# Side-chain swaps in a helical minibinder against a DUF4864 domain-containing protein

## The starting interface

The starting design was a 70-residue minibinder that rested its second and third helices on the strands and adjoining loops of the target, a DUF4864 domain-containing protein from Alphaproteobacteria.

Target sequence: MPSPRSLFLLFVLVFGQALPAAAQDNAPKADKSGIVKVIQGQLAAFQADRAADAFSYASPGIQAMFGTPDRFMEMVRGGYMPVYRPREVQFLDLVVEGGRLAQRVLLVGPDGLPVVAWYFMEKQADGAWRIDGVELRGSEDRTT

Starting design: DARREIDRLIERSLELLRGEPALAPRAEQVRAAFESVLEGDKSDEERRRFLERVLAPIEEAVERARARRQ

Modelled complex:
Amino acid sequence: MPSPRSLFLLFVLVFGQALPAAAQDNAPKADKSGIVKVIQGQLAAFQADRAADAFSYASPGIQAMFGTPDRFMEMVRGGYMPVYRPREVQFLDLVVEGGRLAQRVLLVGPDGLPVVAWYFMEKQADGAWRIDGVELRGSEDRTT
Amino acid sequence: DARREIDRLIERSLELLRGEPALAPRAEQVRAAFESVLEGDKSDEERRRFLERVLAPIEEAVERARARRQ
């Protein structure tokens, strides 16, 4: 039973040292429903193959990185199948990692295996939320 | 009672994956995903219902892998 001690302790210690422990005001709780609506909207746009709609939920930085809705969709289909075609979606906790606000979402894609997606959120000047990145975590492929 | 059922669902899911050579390398990823569910703020009953829903896709993946080996 050697895995739980070494893997979890290393990951938790690195993450926990950098995170601000300062009180998050009421913003994370008040913001969660709006964040969930944005993520649900983008997931629905992917399932409808509405590239421009899905792209519109991305932050300006992500939009600049991919340039066009079609290039964005190619990246999602190529590397993010659980986001493109989820069979199950379960919203988890809203957390802060490295000073960034992230909504964690458990997704089951077409291969049937669950994965946790970290949706990094960016609040716009008008108060709207945009998705500033998605990381699929729980993979141990960083070994060798 | 709900906690026991959660433990059984997790163990069953991981047993199925570990018993299939094509899927066994993914078992630790799935364990980490289940731990994320347990760390959340859902009730044990909501966790149990969700884990029941996730077990079916895992069973399907195992059945497909078995069919390919035969």

All structures and outcomes were computed, and none was measured in an assay.

Binder residues Val30, Ala33, Val54 and Ile58 gathered around target Pro114, whose backbone formed a hydrogen bond with binder Gln29. Around this nonpolar centre, binder Arg26, Glu39, Arg53 and Glu60 made salt bridges with target Asp111, Arg104, Glu88 and Arg87, respectively.

A script chose the swaps and built each candidate from the working design, the best obtained up to that point. Below, residues belong to the binder unless assigned to the target.

## Helix 2 and the target strands

The A33F/F50Y candidate was predicted to bind far less avidly than the working design. Ala33 had touched only target Pro114, whereas Phe33 also reached target Leu106, Val115 and Val116. On helix 3, Tyr50 kept the contacts of Phe50 with target Gln90 and Leu106. However, Ser36 lost its hydrogen bond to target Arg104, and Arg53 its packing against target Glu88. Added bulk may have disturbed the fit, although neither swap was tested alone.

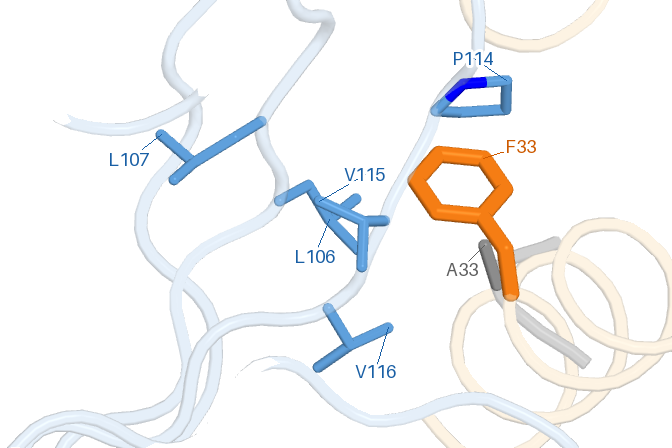
A33F beside target Leu106, Pro114, Val115 and Val116, with the old side chain in gray, the new one in orange and target residues in blue. Only one of the repeated predictions is pictured each time, with dashes for its possible hydrogen bonds; the text goes by what most predictions agree on, which may be fewer bonds.

Judged against the working design, the modelled hold of E35D was neither firmer nor looser. Neither acid made a lasting target contact from this helix 2 position, which probably explains why shortening the side chain mattered little.

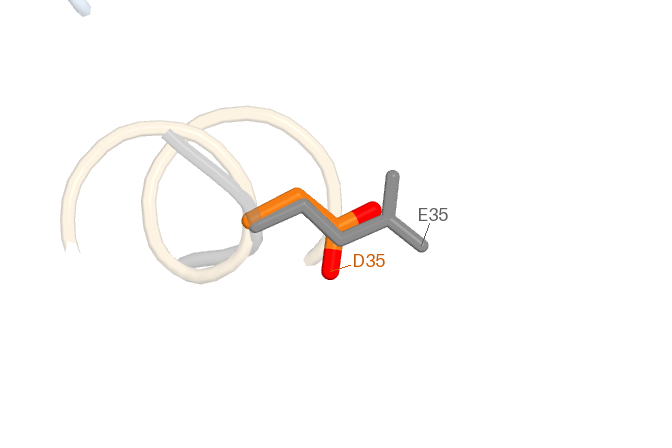
E35D, with the old binder laid onto the new pose and no target residue near enough to draw.

The R31K candidate was expected to keep about the same affinity. This helix 2 swap preserved the positive charge, and neither side chain engaged the target consistently.

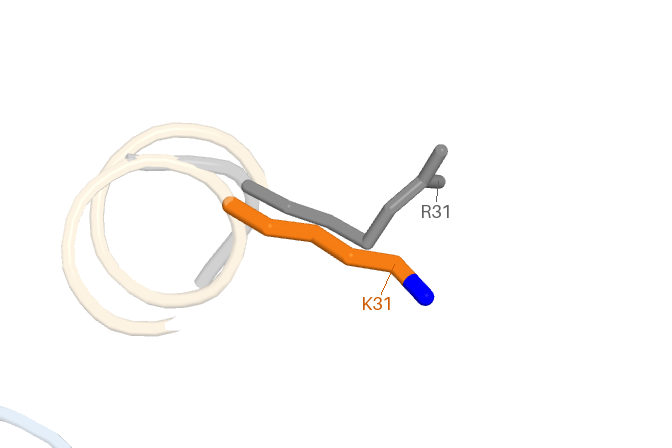
R31K, with no target residue near enough to draw.

The S36W candidate was predicted to bind less avidly than the working design. Trp36 traded the serine's hydrogen bond to target Arg104 for packing against target Val116, Trp118, Arg137 and Gly138, and Ala32 also settled against that glycine. Broader contact brought no benefit, perhaps because the large indole fitted poorly at this site.

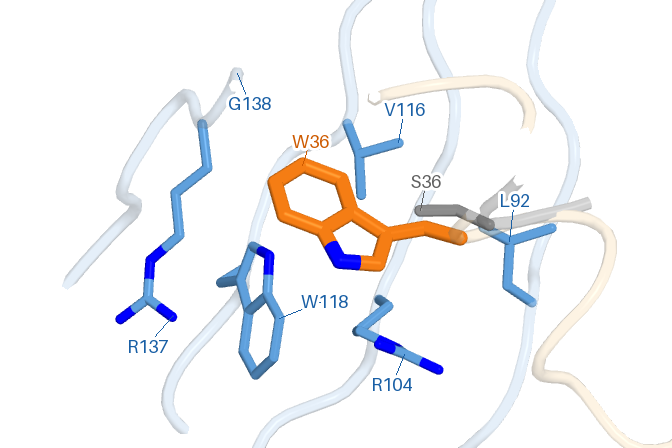
S36W among target Arg104, Val116, Trp118, Arg137 and Gly138.

## The end of helix 3 and the flank of helix 2

The computed hold of E60L was far looser than that of the working design. Leucine could not replace the salt bridge from helix 3 to target Arg87, and only grazed that residue. Lys42 gained contact with target Gln90, but the Glu39 salt bridge disappeared, as did the packing of Pro57 on target Val108 and Ile58 on target Pro114. Removing the acid thus appeared to unsettle distant parts of the interface.

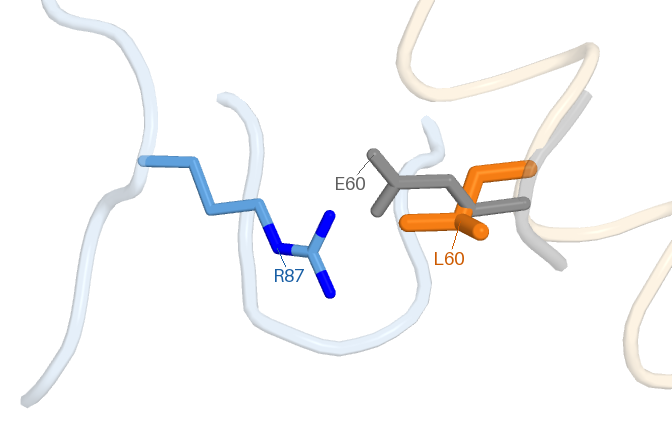
E60L beside target Arg87.

The A32E/A61F candidate was expected to lose much of its affinity. Ala32 on helix 2 had lightly touched target Gly138, and Ala61 on helix 3 had brushed target Asp111 and Leu113. The altered binder could not be placed reliably, so crowding by either larger side chain remained conjecture.

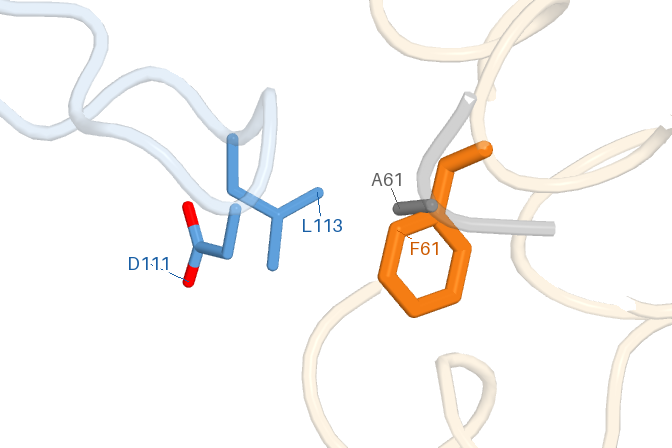
A61F with target Asp111 and Leu113.

The E35R candidate was predicted to bind about as avidly as the working design. Even with its charge reversed, position 35 formed no persistent target contact, consistent with a site outside the interface.

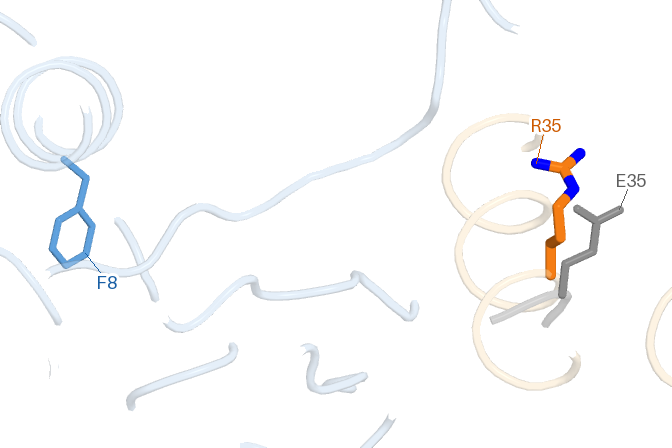
E35R with target Phe8.

Relative to the working design, R64W had a far looser modelled hold. Arg64 on helix 3 had lain near the like-charged target Arg87, so replacing it might have seemed helpful. Yet Trp64 found no stable partner, and Pro57 lost its packing against target Arg87. These small changes did not fully explain the size of the decline.

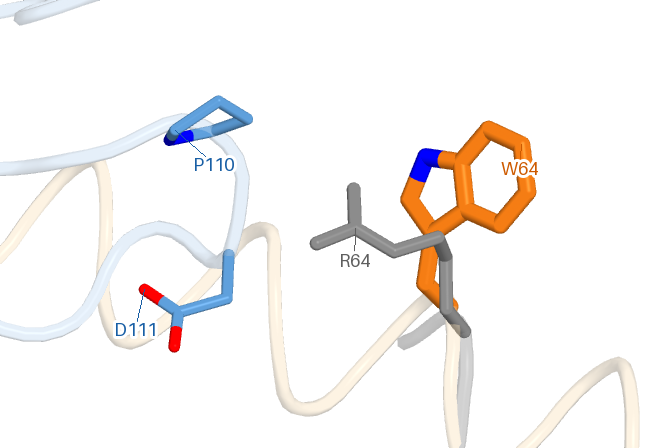
R64W with target Pro110 and Asp111.

The S36A candidate was expected to retain the affinity of the working design. Alanine gave up the hydrogen bond to target Arg104 and only skimmed target Leu92, Arg104 and Val116. The bond therefore seemed dispensable, pointing to bulk as the likelier problem with Trp36.

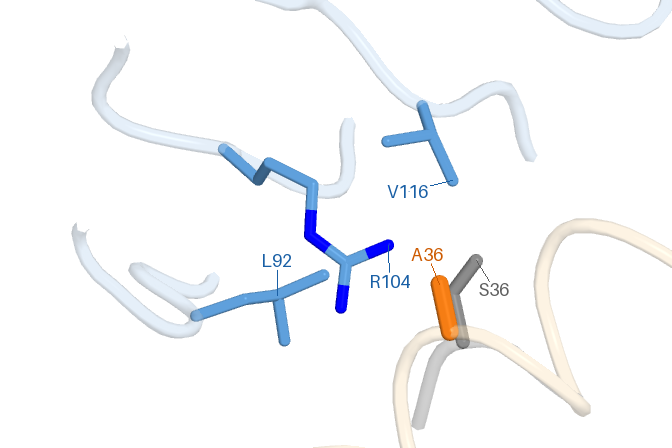
S36A beside target Leu92, Arg104 and Val116.

## The surface around target Pro114 and Val108

The E35I/I58H candidate was predicted to bind far less avidly. Position 35 again made no steady contact. On helix 3, His58 kept the isoleucine's contact with target Pro114, added target Leu113 and hydrogen-bonded to the backbone of target Gly112, while Leu17 also met target Leu113. Given the earlier tolerance at position 35, a polar ring in the nonpolar centre was the more plausible cause, although it was not isolated.

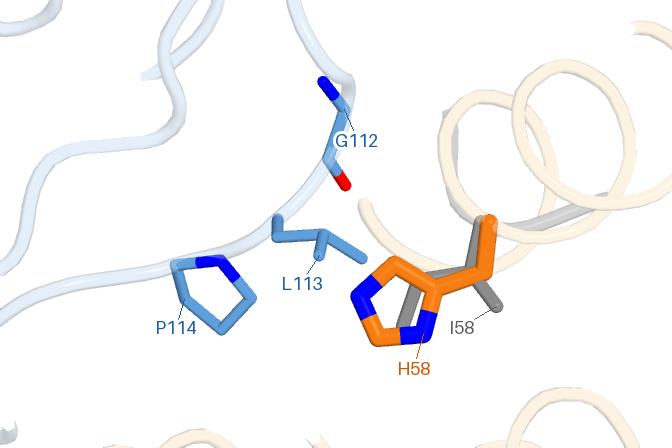
I58H beside target Gly112, Leu113 and Pro114.

Judged against the working design, the computed hold of V30Y/F50L was far looser. Tyr30 extended from target Pro114 to Leu113, and Leu50 still lay against target Gln90 and Leu106, but the binder shifted. Leu23, Lys42 and Arg53 made new contacts, whereas Arg26 lost both target Asp111 and Leu113, and Pro57 left target Arg87. The two changes in size may together have reseated the helices unfavorably.

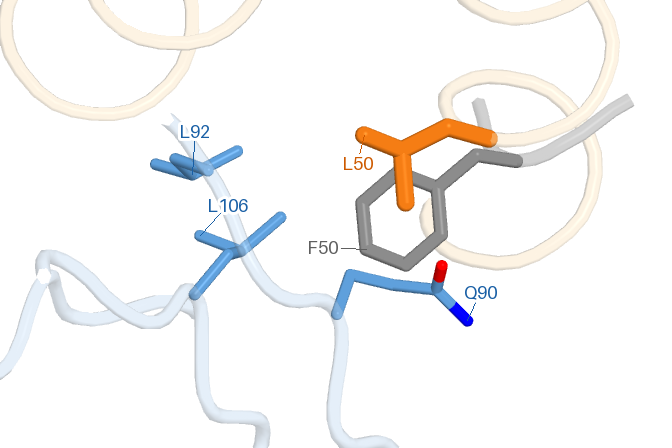
F50L beside target Gln90, Leu92 and Leu106.

The E28L/P57A candidate was expected to keep roughly the same affinity. Position 28 on helix 2 had no regular partner before or after. On helix 3, Pro57 had touched target Arg87, Val108 and Gly112, but alanine kept only the glycine, and Ile58 lost target Pro114. New contacts from Lys42 to target Gln90 and from Arg64 to the backbone of target Pro110 may have compensated. The starting sequence remained the working design.

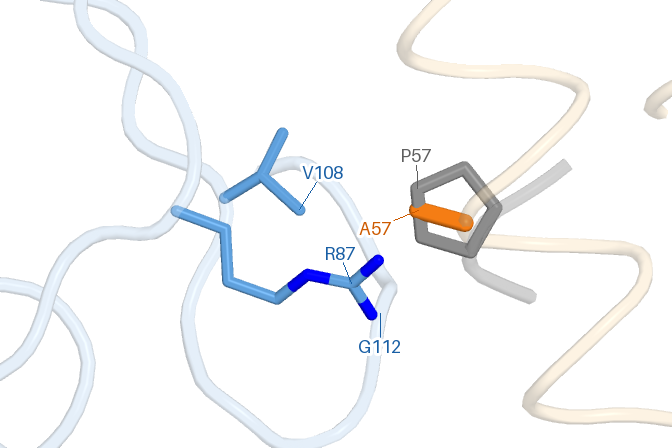
P57A beside target Arg87, Val108 and Gly112.

The A33S/F50T candidate was predicted to bind more avidly and became the working design. Where alanine had only packed, Ser33 hydrogen-bonded to the backbone of target Pro114. The smaller Thr50 kept target Gln90 but released target Leu106, which Val37 now contacted. Ser36 gained a backbone hydrogen bond to target Arg104 and packing against target Val116. The pair may have let helix 2 sit closer, but their contributions could not be separated.

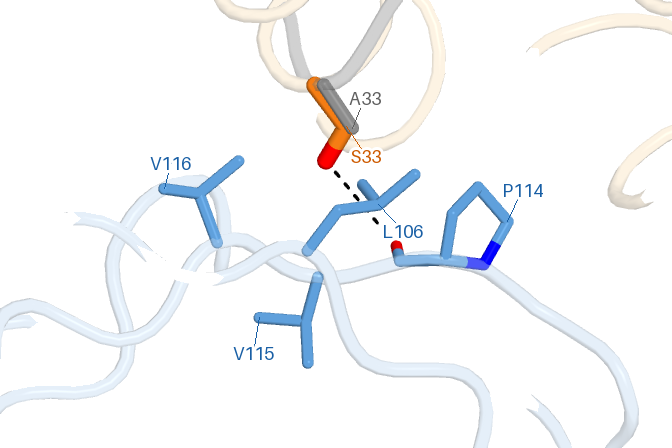
A33S beside target Leu106, Pro114, Val115 and Val116.

Against this new working design, the modelled hold of P57H was firmer, and the swap was carried forward. Proline had rested on target Val108 and Gly112, whereas histidine lay against target Arg87, Glu88 and Val108 and hydrogen-bonded to the glutamate. A ring able both to pack and to bond plausibly suited this partly charged patch. Glu60 lost its salt bridge to target Arg87, which suggested that the bridge was not essential in this setting.

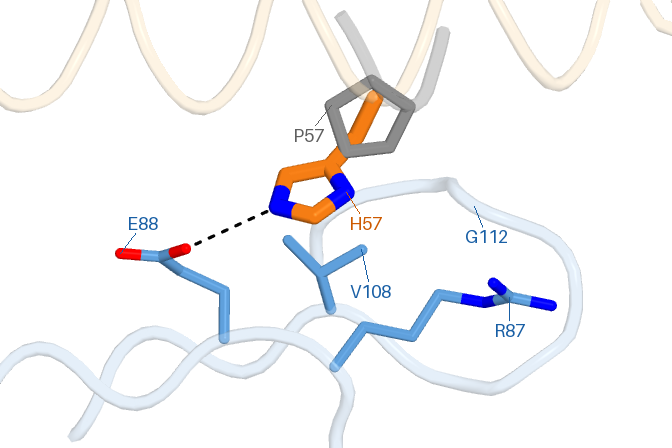
P57H beside target Arg87, Glu88, Val108 and Gly112.

## The target Asp111 loop and neighboring strands

The R26L/S36E candidate was predicted to bind less avidly than the working design. On helix 2, Leu26 kept target Leu113 but forfeited the salt bridge to target Asp111. Glu36 stayed against target Val116, formed a salt bridge with target Arg104 and reached target Trp118 and Arg137. Meanwhile, Glu39 lost its own bridge to that same Arg104, and Gln29 its bond to target Pro114. The new acid may simply have displaced an existing partner, though either swap could have caused the decline.

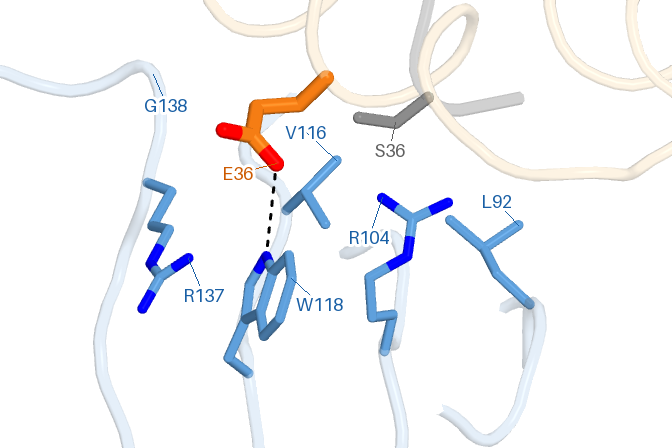
S36E among target Arg104, Val116, Trp118 and Arg137.

The computed hold of L23F/V37Q was far looser than that of the working design. Phe23, in a loop, pressed against target Leu113, which leucine had scarcely reached. Gln37 on helix 2 still contacted target Leu106, but brought a polar amide to a nonpolar partner. Although Arg64 gained a bond to the backbone of target Pro110, Gln29 and His57 lost their hydrogen bonds and Ser36 left target Val116. Either larger side chain might have strained the fit.

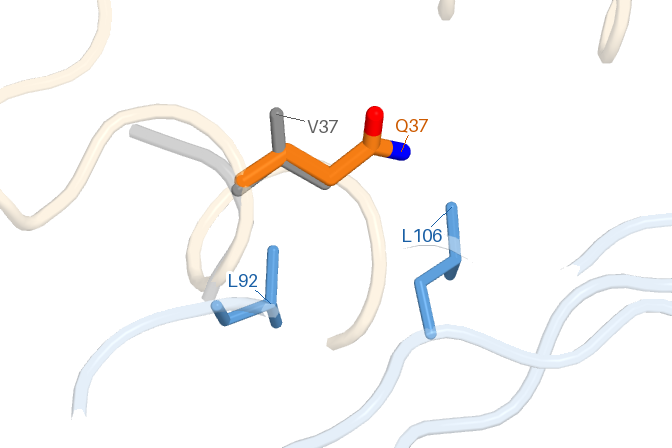
V37Q beside target Leu92 and Leu106.

The S33F/H57P candidate was expected to lose a great deal of affinity. Phe33 again spread across target Leu106, Pro114, Val115 and Val116, giving up the serine's hydrogen bond, while Pro57 returned to target Val108 and Gly112 without bonding to target Glu88. The Glu60 salt bridge reappeared and Thr50 and Val54 gained contacts, but Gln29, Ser36 and Glu39 lost theirs. Undoing P57H probably accounted for part of the decline, and bulk at position 33 may have added to it.

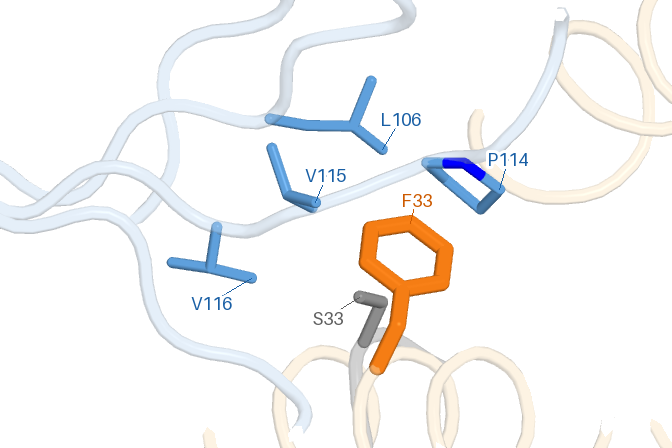
S33F beside target Leu106, Pro114, Val115 and Val116.

The A61K candidate was predicted to bind less avidly than the working design. Ala61 had made only glancing contact with target Asp111, Gly112 and Leu113. Lysine lay against the aspartate without forming a salt bridge, so confining a long, charged side chain there may have cost more than it returned.

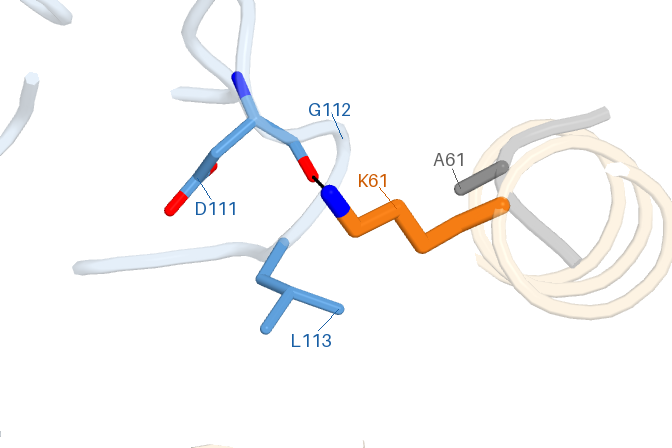
A61K beside target Asp111, Gly112 and Leu113.

## The whole interface

The best design overall carried A33S/F50T/P57H. It was predicted to bind far better than the starting design, and its interface was modelled with confidence.

Final design: DARREIDRLIERSLELLRGEPALAPRAEQVRASFESVLEGDKSDEERRRTLERVLAHIEEAVERARARRQ

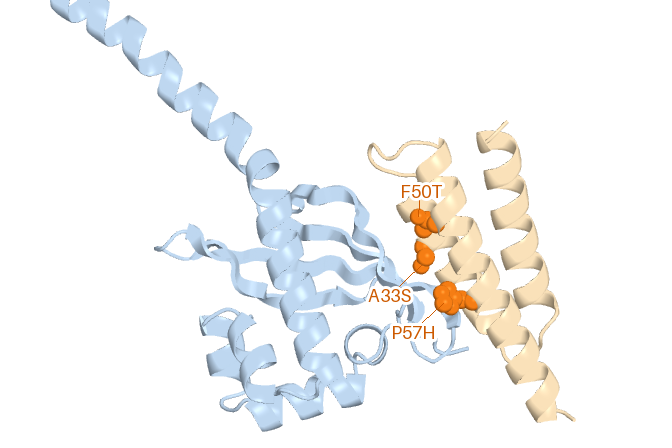
The final complex, with the target in pale blue, the binder in pale orange and the side chains that differ from the start as orange spheres.

The predictions favored a compact nonpolar centre, with Val30, Val54 and Ile58 around target Pro114 and Val37 against target Leu106. Gln29 and a small, polar Ser33 bonded to the target backbone, the serine being favored in combination with Thr50. Histidine at position 57, which packed and hydrogen-bonded at target Glu88, gave the only improvement traced to a single swap. At the rim, the preferred design paired Arg26, Glu39 and Arg53 with target Asp111, Arg104 and Glu88. It also kept Glu60 and Arg64, whose nonpolar replacements had been costly in the starting design.

Positions 28, 31 and 35 appeared tolerant, while the predictions favored small residues at positions 36 and 61. Paired swaps argued, less conclusively, against aromatic rings at positions 30 and 33 and polar side chains at positions 37 and 58. Overall, they disfavored bulk that added local contacts at the expense of the surrounding hydrogen bonds and salt bridges.